Client: How does this 93-residue minibinder sit on its target, a bacterial glyoxalase/fosfomycin resistance/dioxygenase domain-containing protein?

Target: MIIPNLLVTDIEKSLSFYRDILGMELVVLVSPQKDVSFEGNGAGAAFATLEWKNQNNKNNEAQSGGQIMLQTAQSLADELPIYSSENSPTPSGTIYFRGLSPEIILNKVPQNIIVKGPLQQWYGMNELYLRDPDGYIICVGIPIGNAPQ

Starting binder: GFEITVPDPRDPRRRLRVRLRRIDGGVRVVLEFFYEDDPEPSMRVTVPIRNPHETVVESLKDKARRLSYVQARHVAEARYALLLAIEAFERLQ

Structure prediction before any mutation:
Amino acid sequence: MIIPNLLVTDIEKSLSFYRDILGMELVVLVSPQKDVSFEGNGAGAAFATLEWKNQNNKNNEAQSGGQIMLQTAQSLADELPIYSSENSPTPSGTIYFRGLSPEIILNKVPQNIIVKGPLQQWYGMNELYLRDPDGYIICVGIPIGNAPQ
Amino acid sequence: GFEITVPDPRDPRRRLRVRLRRIDGGVRVVLEFFYEDDPEPSMRVTVPIRNPHETVVESLKDKARRLSYVQARHVAEARYALLLAIEAFERLQ
Repeated sequence: MIIPNLLVTDIEKSLSFYRDILGMELVVLVSPQKDVSFEGNGAGAAFATLEWKNQNNKNNEAQSGGQIMLQTAQSLADELPIYSSENSPTPSGTIYFRGLSPEIILNKVPQNIIVKGPLQQWYGMNELYLRDPDGYIICVGIPIGNAPQ
Repeated sequence: GFEITVPDPRDPRRRLRVRLRRIDGGVRVVLEFFYEDDPEPSMRVTVPIRNPHETVVESLKDKARRLSYVQARHVAEARYALLLAIEAFERLQ
């Protein structure tokens, strides 16, 4: 399992994208004062973990999805001194969320964050590329023939 | 609220005070962790009580299980705090 930890400017804005649009589940929020919660909008948070649950496989462990961590610049710099508390996100790659159907989320997606798609790719994936609040490029994709979920 | 003092498992010569308070009409529990006589908590954990038939300890265990699959520093600290609270309050049952 690989769990990306993304530098973000505002965890509340990130939750509006990853939880409210992409449908990821909030696992935990932590504030700079070590206030820990398992619900909320992320206002004032320094750190969050979200999880995508991949349900409905026949041999299923319901927890075989993916996770992502979100962290503010100050919190990340406190943990890893190579980073500065004044850093801003400078995304230069993409993150691919496999198993999320573009059609299921499309009605929640503002048009101005769509970078590409939805489209059916020649390699057998139905894909949608989105820009998150910090400029990270997120692809959601599912094999052609799994729609509708 | 309710409070119990336990030995610090990292240094048994030290004491941790673990305070439990119900808030928002009982739909949430706040755990506060204090080193010895410190007037301010070093950590707070707010846990929702989603099932009215669920004990506080059962709610804490549910969150500790959820955190067992994530091994970042912040998550490990939160999980450890939950485990301390579970142990402390189970002894009152």

Consultant: The binder's fourth strand pairs with the backbone of target Lys34 and Val36. Binder Val45, Val47 and Leu67 gather around target Phe38, Ala72 and Val75 meet target Phe47, and Arg66 forms salt bridges with target Glu25 and Glu51. All structures and binding effects here are computed, not measured.

Client: What does Ala72His do?

Consultant: Predicted affinity increases, making this candidate the parent for further changes. In the loop between the binder's helices, alanine touches only target Phe47. Histidine also reaches target Met69 and hydrogen-bonds to target Gln71 and Glu79, which probably explains the gain.

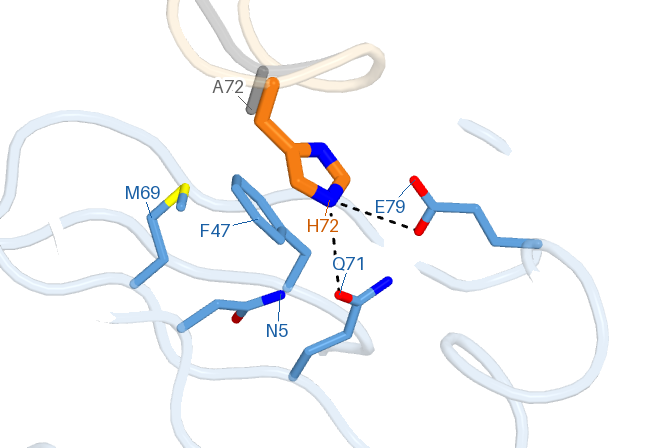
Ala72His, with the old side chain gray, the new one orange, and target residues including Phe47, Gln71 and Glu79 blue. Each close-up shows one of several predicted models, with close polar atoms joined by dashes; the discussion ignores those that don't recur across predictions.

Client: And Arg44Leu/Arg73His/Leu82Phe?

Consultant: Predicted affinity decreases sharply. Leu44 loses the salt bridge to target Asp35 and the backbone bond to target Lys34, plausibly loosening the strand pairing. His73 gains a hydrogen bond to target Glu79, while position 82 stays peripheral.

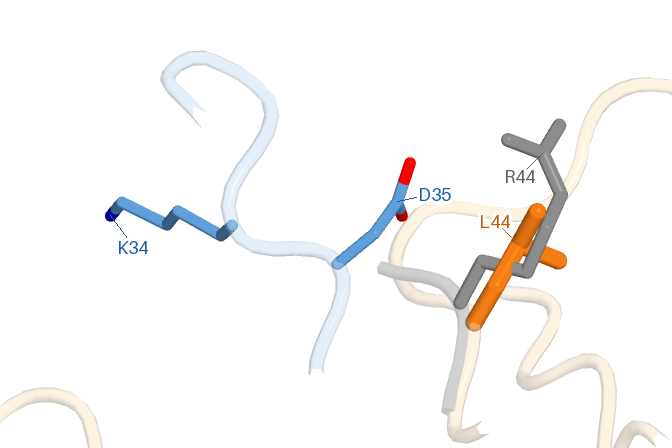
Arg44Leu beside target Lys34 and Asp35.

Client: How about Val45Ile/Arg66Phe/Glu77Asp?

Consultant: It is computed to be unfavorable. Ile45 and Asp77 keep their partners, so suspicion falls on Phe66 in the first helix, which rests against target Glu25 and Val27 but cannot replace arginine's salt bridges.

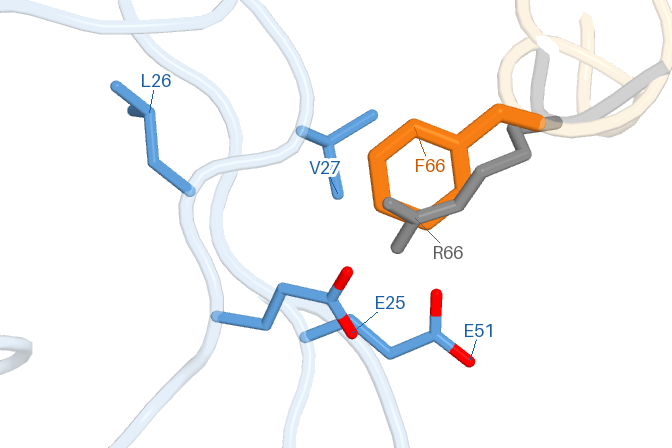
Arg66Phe near target Glu25, Val27 and Glu51.

Client: What happens with Val45Tyr/Gln71Ile/Arg73Glu?

Consultant: Predicted affinity decreases. Tyr45 loses target Phe38, Ile71 gives up target Ile3, Gln67 and Met69, and Glu73 has no stable partner. The binder shifts and its Arg44 loses its strand pairing, perhaps because tyrosine is too bulky for valine's place.

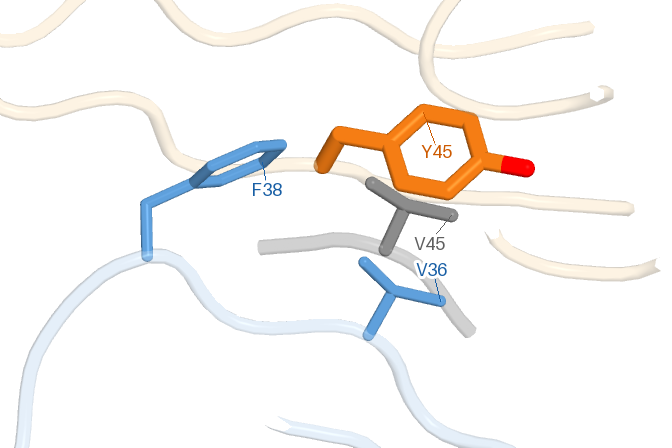
Val45Tyr beside target Val36 and Phe38.

Client: And Pro48Leu/Arg66Tyr/Ala78Lys?

Consultant: This candidate is computed to be strongly unfavorable. It cannot be placed reliably, so its contacts are unknown. Removing Arg66's charge may hurt, as may putting lysine where Ala78 meets hydrophobic target Val36.

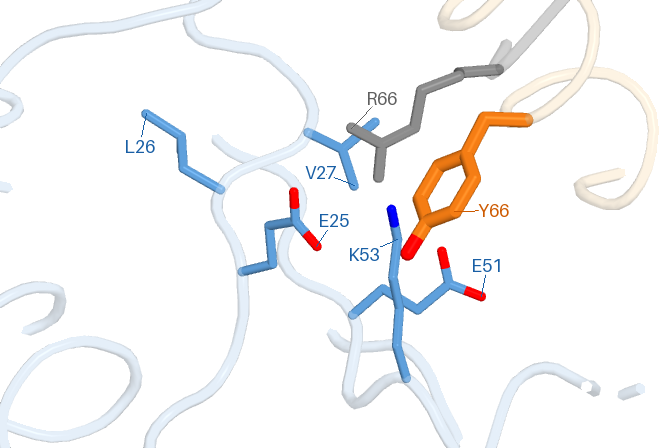
Arg66Tyr with target Glu25, Glu51 and Lys53.

Client: What about Pro48Ile?

Consultant: Predicted affinity is essentially unchanged, and the parent stays. Proline on the fourth strand touches target Phe38 and Glu39, whereas isoleucine keeps only Glu39. Contacts gained and lost elsewhere may balance out.

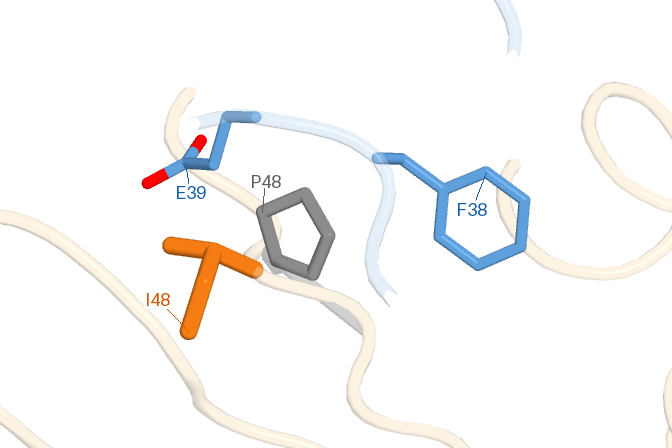
Pro48Ile beside target Phe38 and Glu39.

Client: How does Arg44Lys/Val45Ile/Leu67Phe fare?

Consultant: Predicted affinity decreases. Lys44 and Ile45 preserve their contacts, and Phe67 adds target Val27, though binder Pro48 slips off target Phe38. The contacts offer no clear explanation.

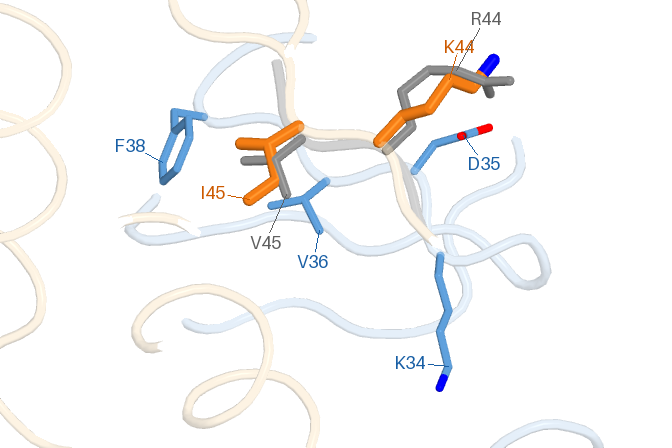
Arg44Lys/Val45Ile along target Lys34, Asp35, Val36 and Phe38.

Client: And Arg44Phe/Lys63Ile/Leu67Phe?

Consultant: There is a large decrease in predicted affinity, with no dependable bound arrangement. Phe44 cannot form a salt bridge with target Asp35, and the other changes alter residues that cover target Phe38. Their effects cannot be separated.

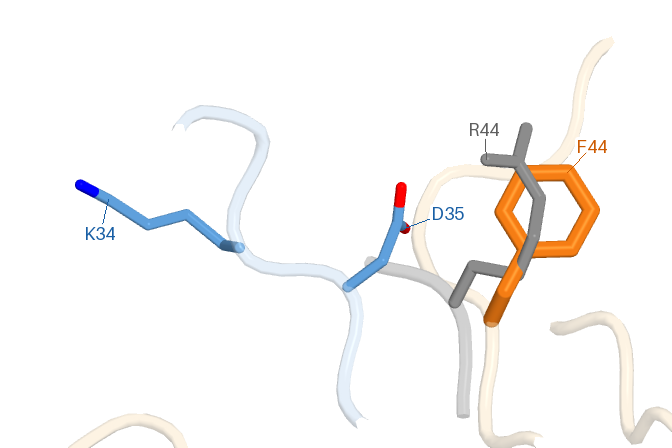
Arg44Phe with target Lys34 and Asp35.

Client: What does Arg44Val do?

Consultant: It is computed to be unfavorable. Valine suits a strand and keeps the backbone bonds to target Lys34 and Val36, but the salt bridge to target Asp35 disappears. This single change suggests that the charge pair itself matters.

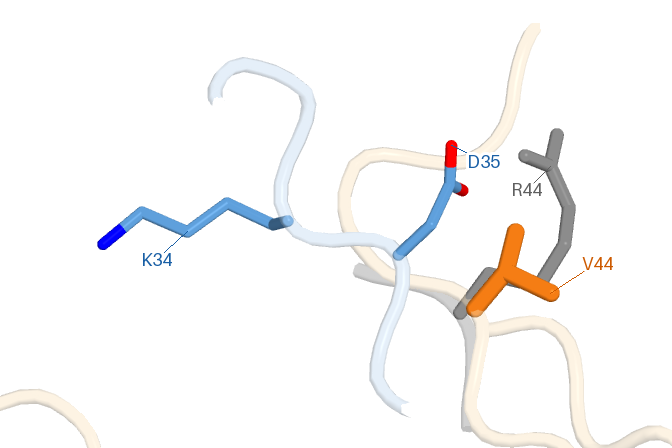
Arg44Val beside target Lys34 and Asp35.

Client: How about Arg66Gln/Arg73Leu/Glu77Asp?

Consultant: Predicted affinity decreases. Gln66 trades salt bridges for a hydrogen bond to the backbone of target Val27, and the shorter Asp77 loses target Lys34. Leu73 leans on target Glu79, apparently too little compensation for the missing charge pairs.

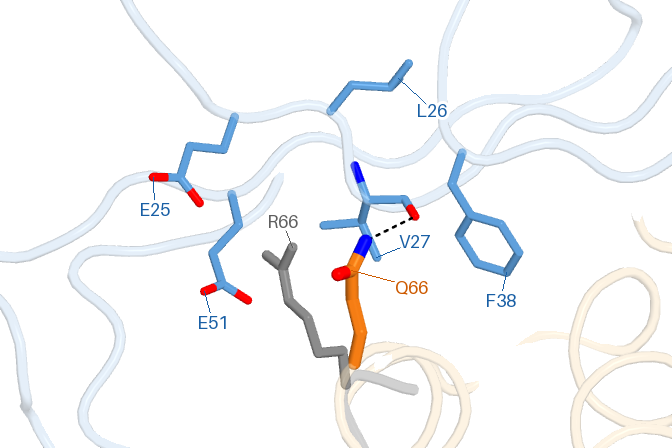
Arg66Gln near target Glu25, Val27 and Glu51.

Client: And Arg28Lys/Val70Ile/His72Tyr?

Consultant: Predicted affinity increases, and this becomes the parent. Lys28 loses the salt bridge to target Glu39, but Ile70 reaches target Phe47 and Thr49, where the previous parent's valine has no lasting contact. Tyr72 lies against target Val30, Phe47 and Glu79, with its hydrogen bonding moved to target Ser75. Fuller loop packing may be responsible.

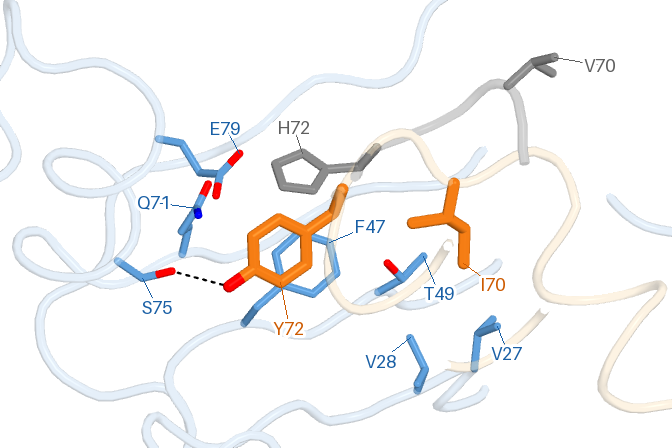
His72Tyr/Val70Ile near target Phe47, Thr49, Ser75 and Glu79.

Client: What happens with Tyr72His?

Consultant: The reversal is computed to be unfavorable. Histidine retains target Val30 and Phe47 but loses Ser75 and Glu79, suggesting that tyrosine's reach and hydroxyl help in this parent.

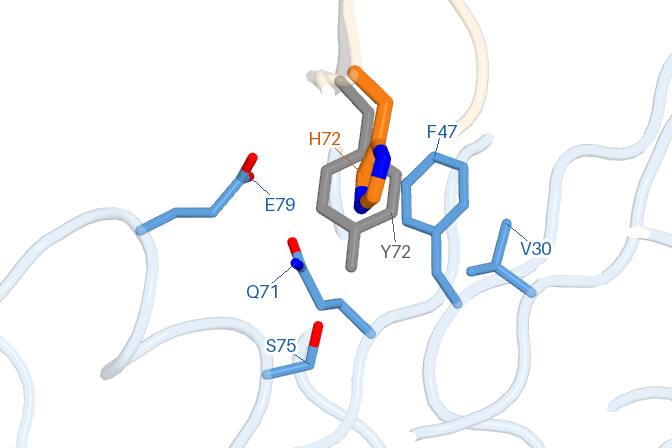
Tyr72His among target Val30, Phe47, Ser75 and Glu79.

Client: What about Leu67His?

Consultant: Predicted affinity decreases steeply. Histidine still touches target Val28 and Phe38 and adds Val27, while binder Ile70 loses target Phe47. Burying a polar ring in this hydrophobic patch is probably costly, even with the contacts retained.

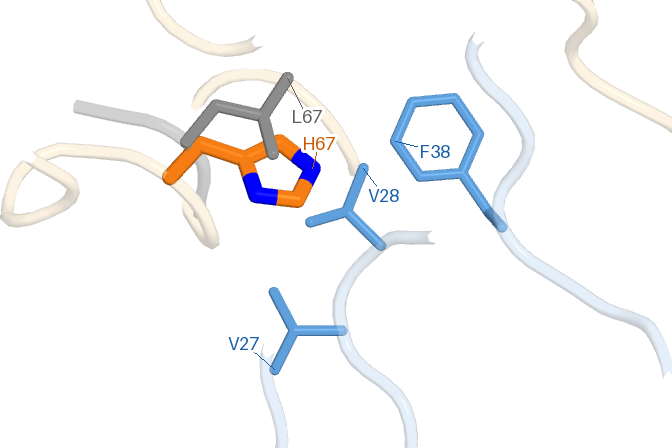
Leu67His against target Val27, Val28 and Phe38.

Client: And Val45Ile/Arg66Phe/Tyr69Asp?

Consultant: It is computed to be highly unfavorable. Ile45 keeps its partners, Phe66 forfeits the salt bridge to target Glu25, and Asp69 loses a glancing contact with target Ile3. Binder Ile70 and Tyr72 also lose packing, so a disturbed loop may compound the missing charge.

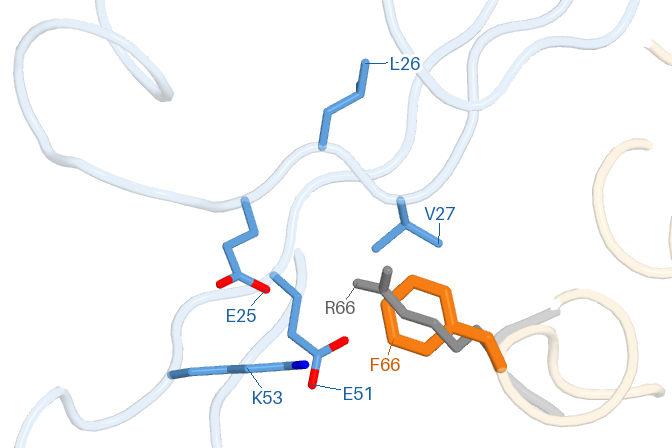
Arg66Phe near target Glu25, Val27 and Glu51.

Client: How does Met43Leu/Gln71Pro/Tyr72His fare?

Consultant: This candidate is computed to be favorable and becomes the parent. Leu43 only grazes target Lys34, where methionine rests, and His72 again loses target Ser75 and Glu79. Pro71, however, meets target Met69, which the previous parent's glutamine misses, and may stiffen the loop. Since Tyr72His alone is unfavorable, the gain presumably involves Pro71, Leu43 or both.

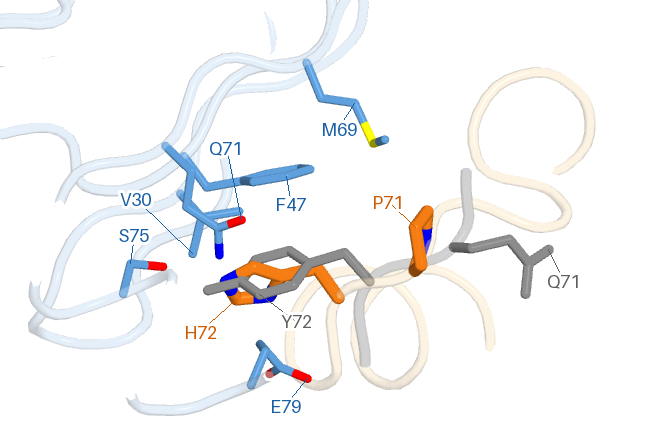
Tyr72His/Gln71Pro near target Val30, Phe47 and Met69.

Client: What does Leu43Tyr do?

Consultant: Predicted affinity decreases. Leucine brushes target Lys34 and Val36, while tyrosine settles against Lys34 alone. Those contacts do not explain the loss.

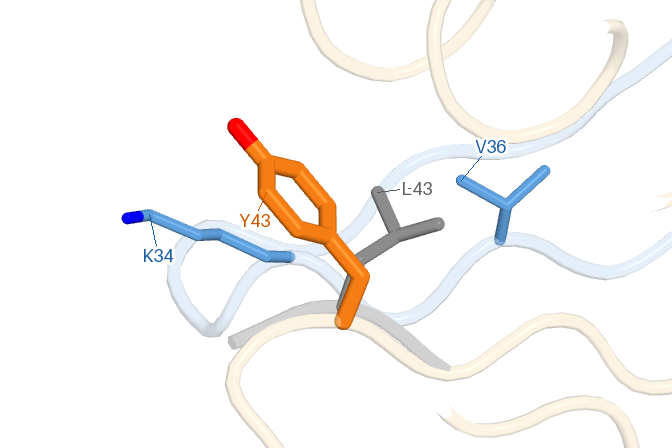
Leu43Tyr beside target Lys34 and Val36.

Client: And Arg44Lys/Arg50His/Ile70Phe?

Consultant: It is computed to be unfavorable. Lys44 misses target Asp35, and His50 swaps a salt bridge with target Glu39 for a hydrogen bond. Phe70 spreads onto target Val27, Gln67 and Met69 but leaves Phe47. Any of these could contribute.

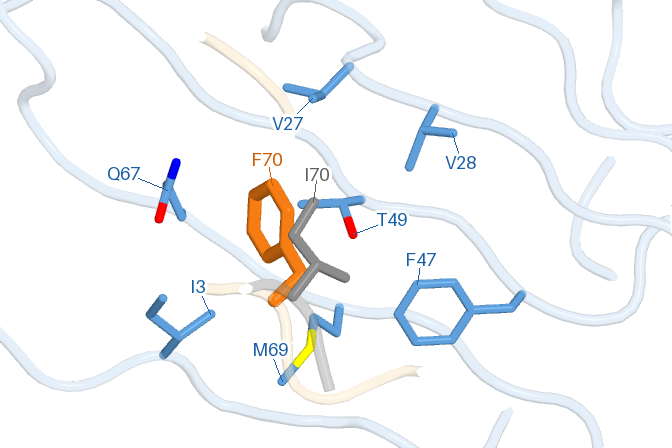
Ile70Phe among target Val27, Phe47, Thr49, Gln67 and Met69.

Client: Which design comes out best overall?

Consultant: The one carrying Arg28Lys/Met43Leu/Val70Ile/Gln71Pro/Ala72His, whose predicted affinity is far above that of the start.

Final binder: GFEITVPDPRDPRRRLRVRLRRIDGGVKVVLEFFYEDDPEPSLRVTVPIRNPHETVVESLKDKARRLSYIPHRHVAEARYALLLAIEAFERLQ

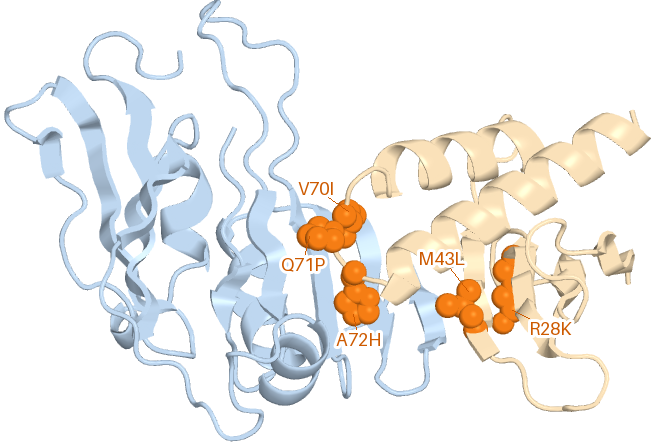
The final complex, with the target pale blue, the binder pale orange and side chains that differ from the start as orange spheres.

Client: So what does this target want from a binder?

Consultant: The predictions favor a strand paired with target Lys34 and Val36 through binder positions 44 and 46, and compact hydrophobic side chains at 45, 47 and 67 around target Phe38. They favor arginines facing the target's acids: binder 44 at Asp35 and, judging only from combined changes, 66 at Glu25 and Glu51 and 50 at Glu39.

Every predicted gain includes a change in the binder loop over target Phe47 and Met69. The favored combination has isoleucine at 70, proline at 71 and a hydrogen-bonding ring at 72, where tyrosine beats histidine in the direct comparison. The predictions argue against a polar ring at 67, tyrosine at 43 and losing the charge at 44 or 66. Less certainly, they disfavor bulky aromatics at 45, 67 and 70.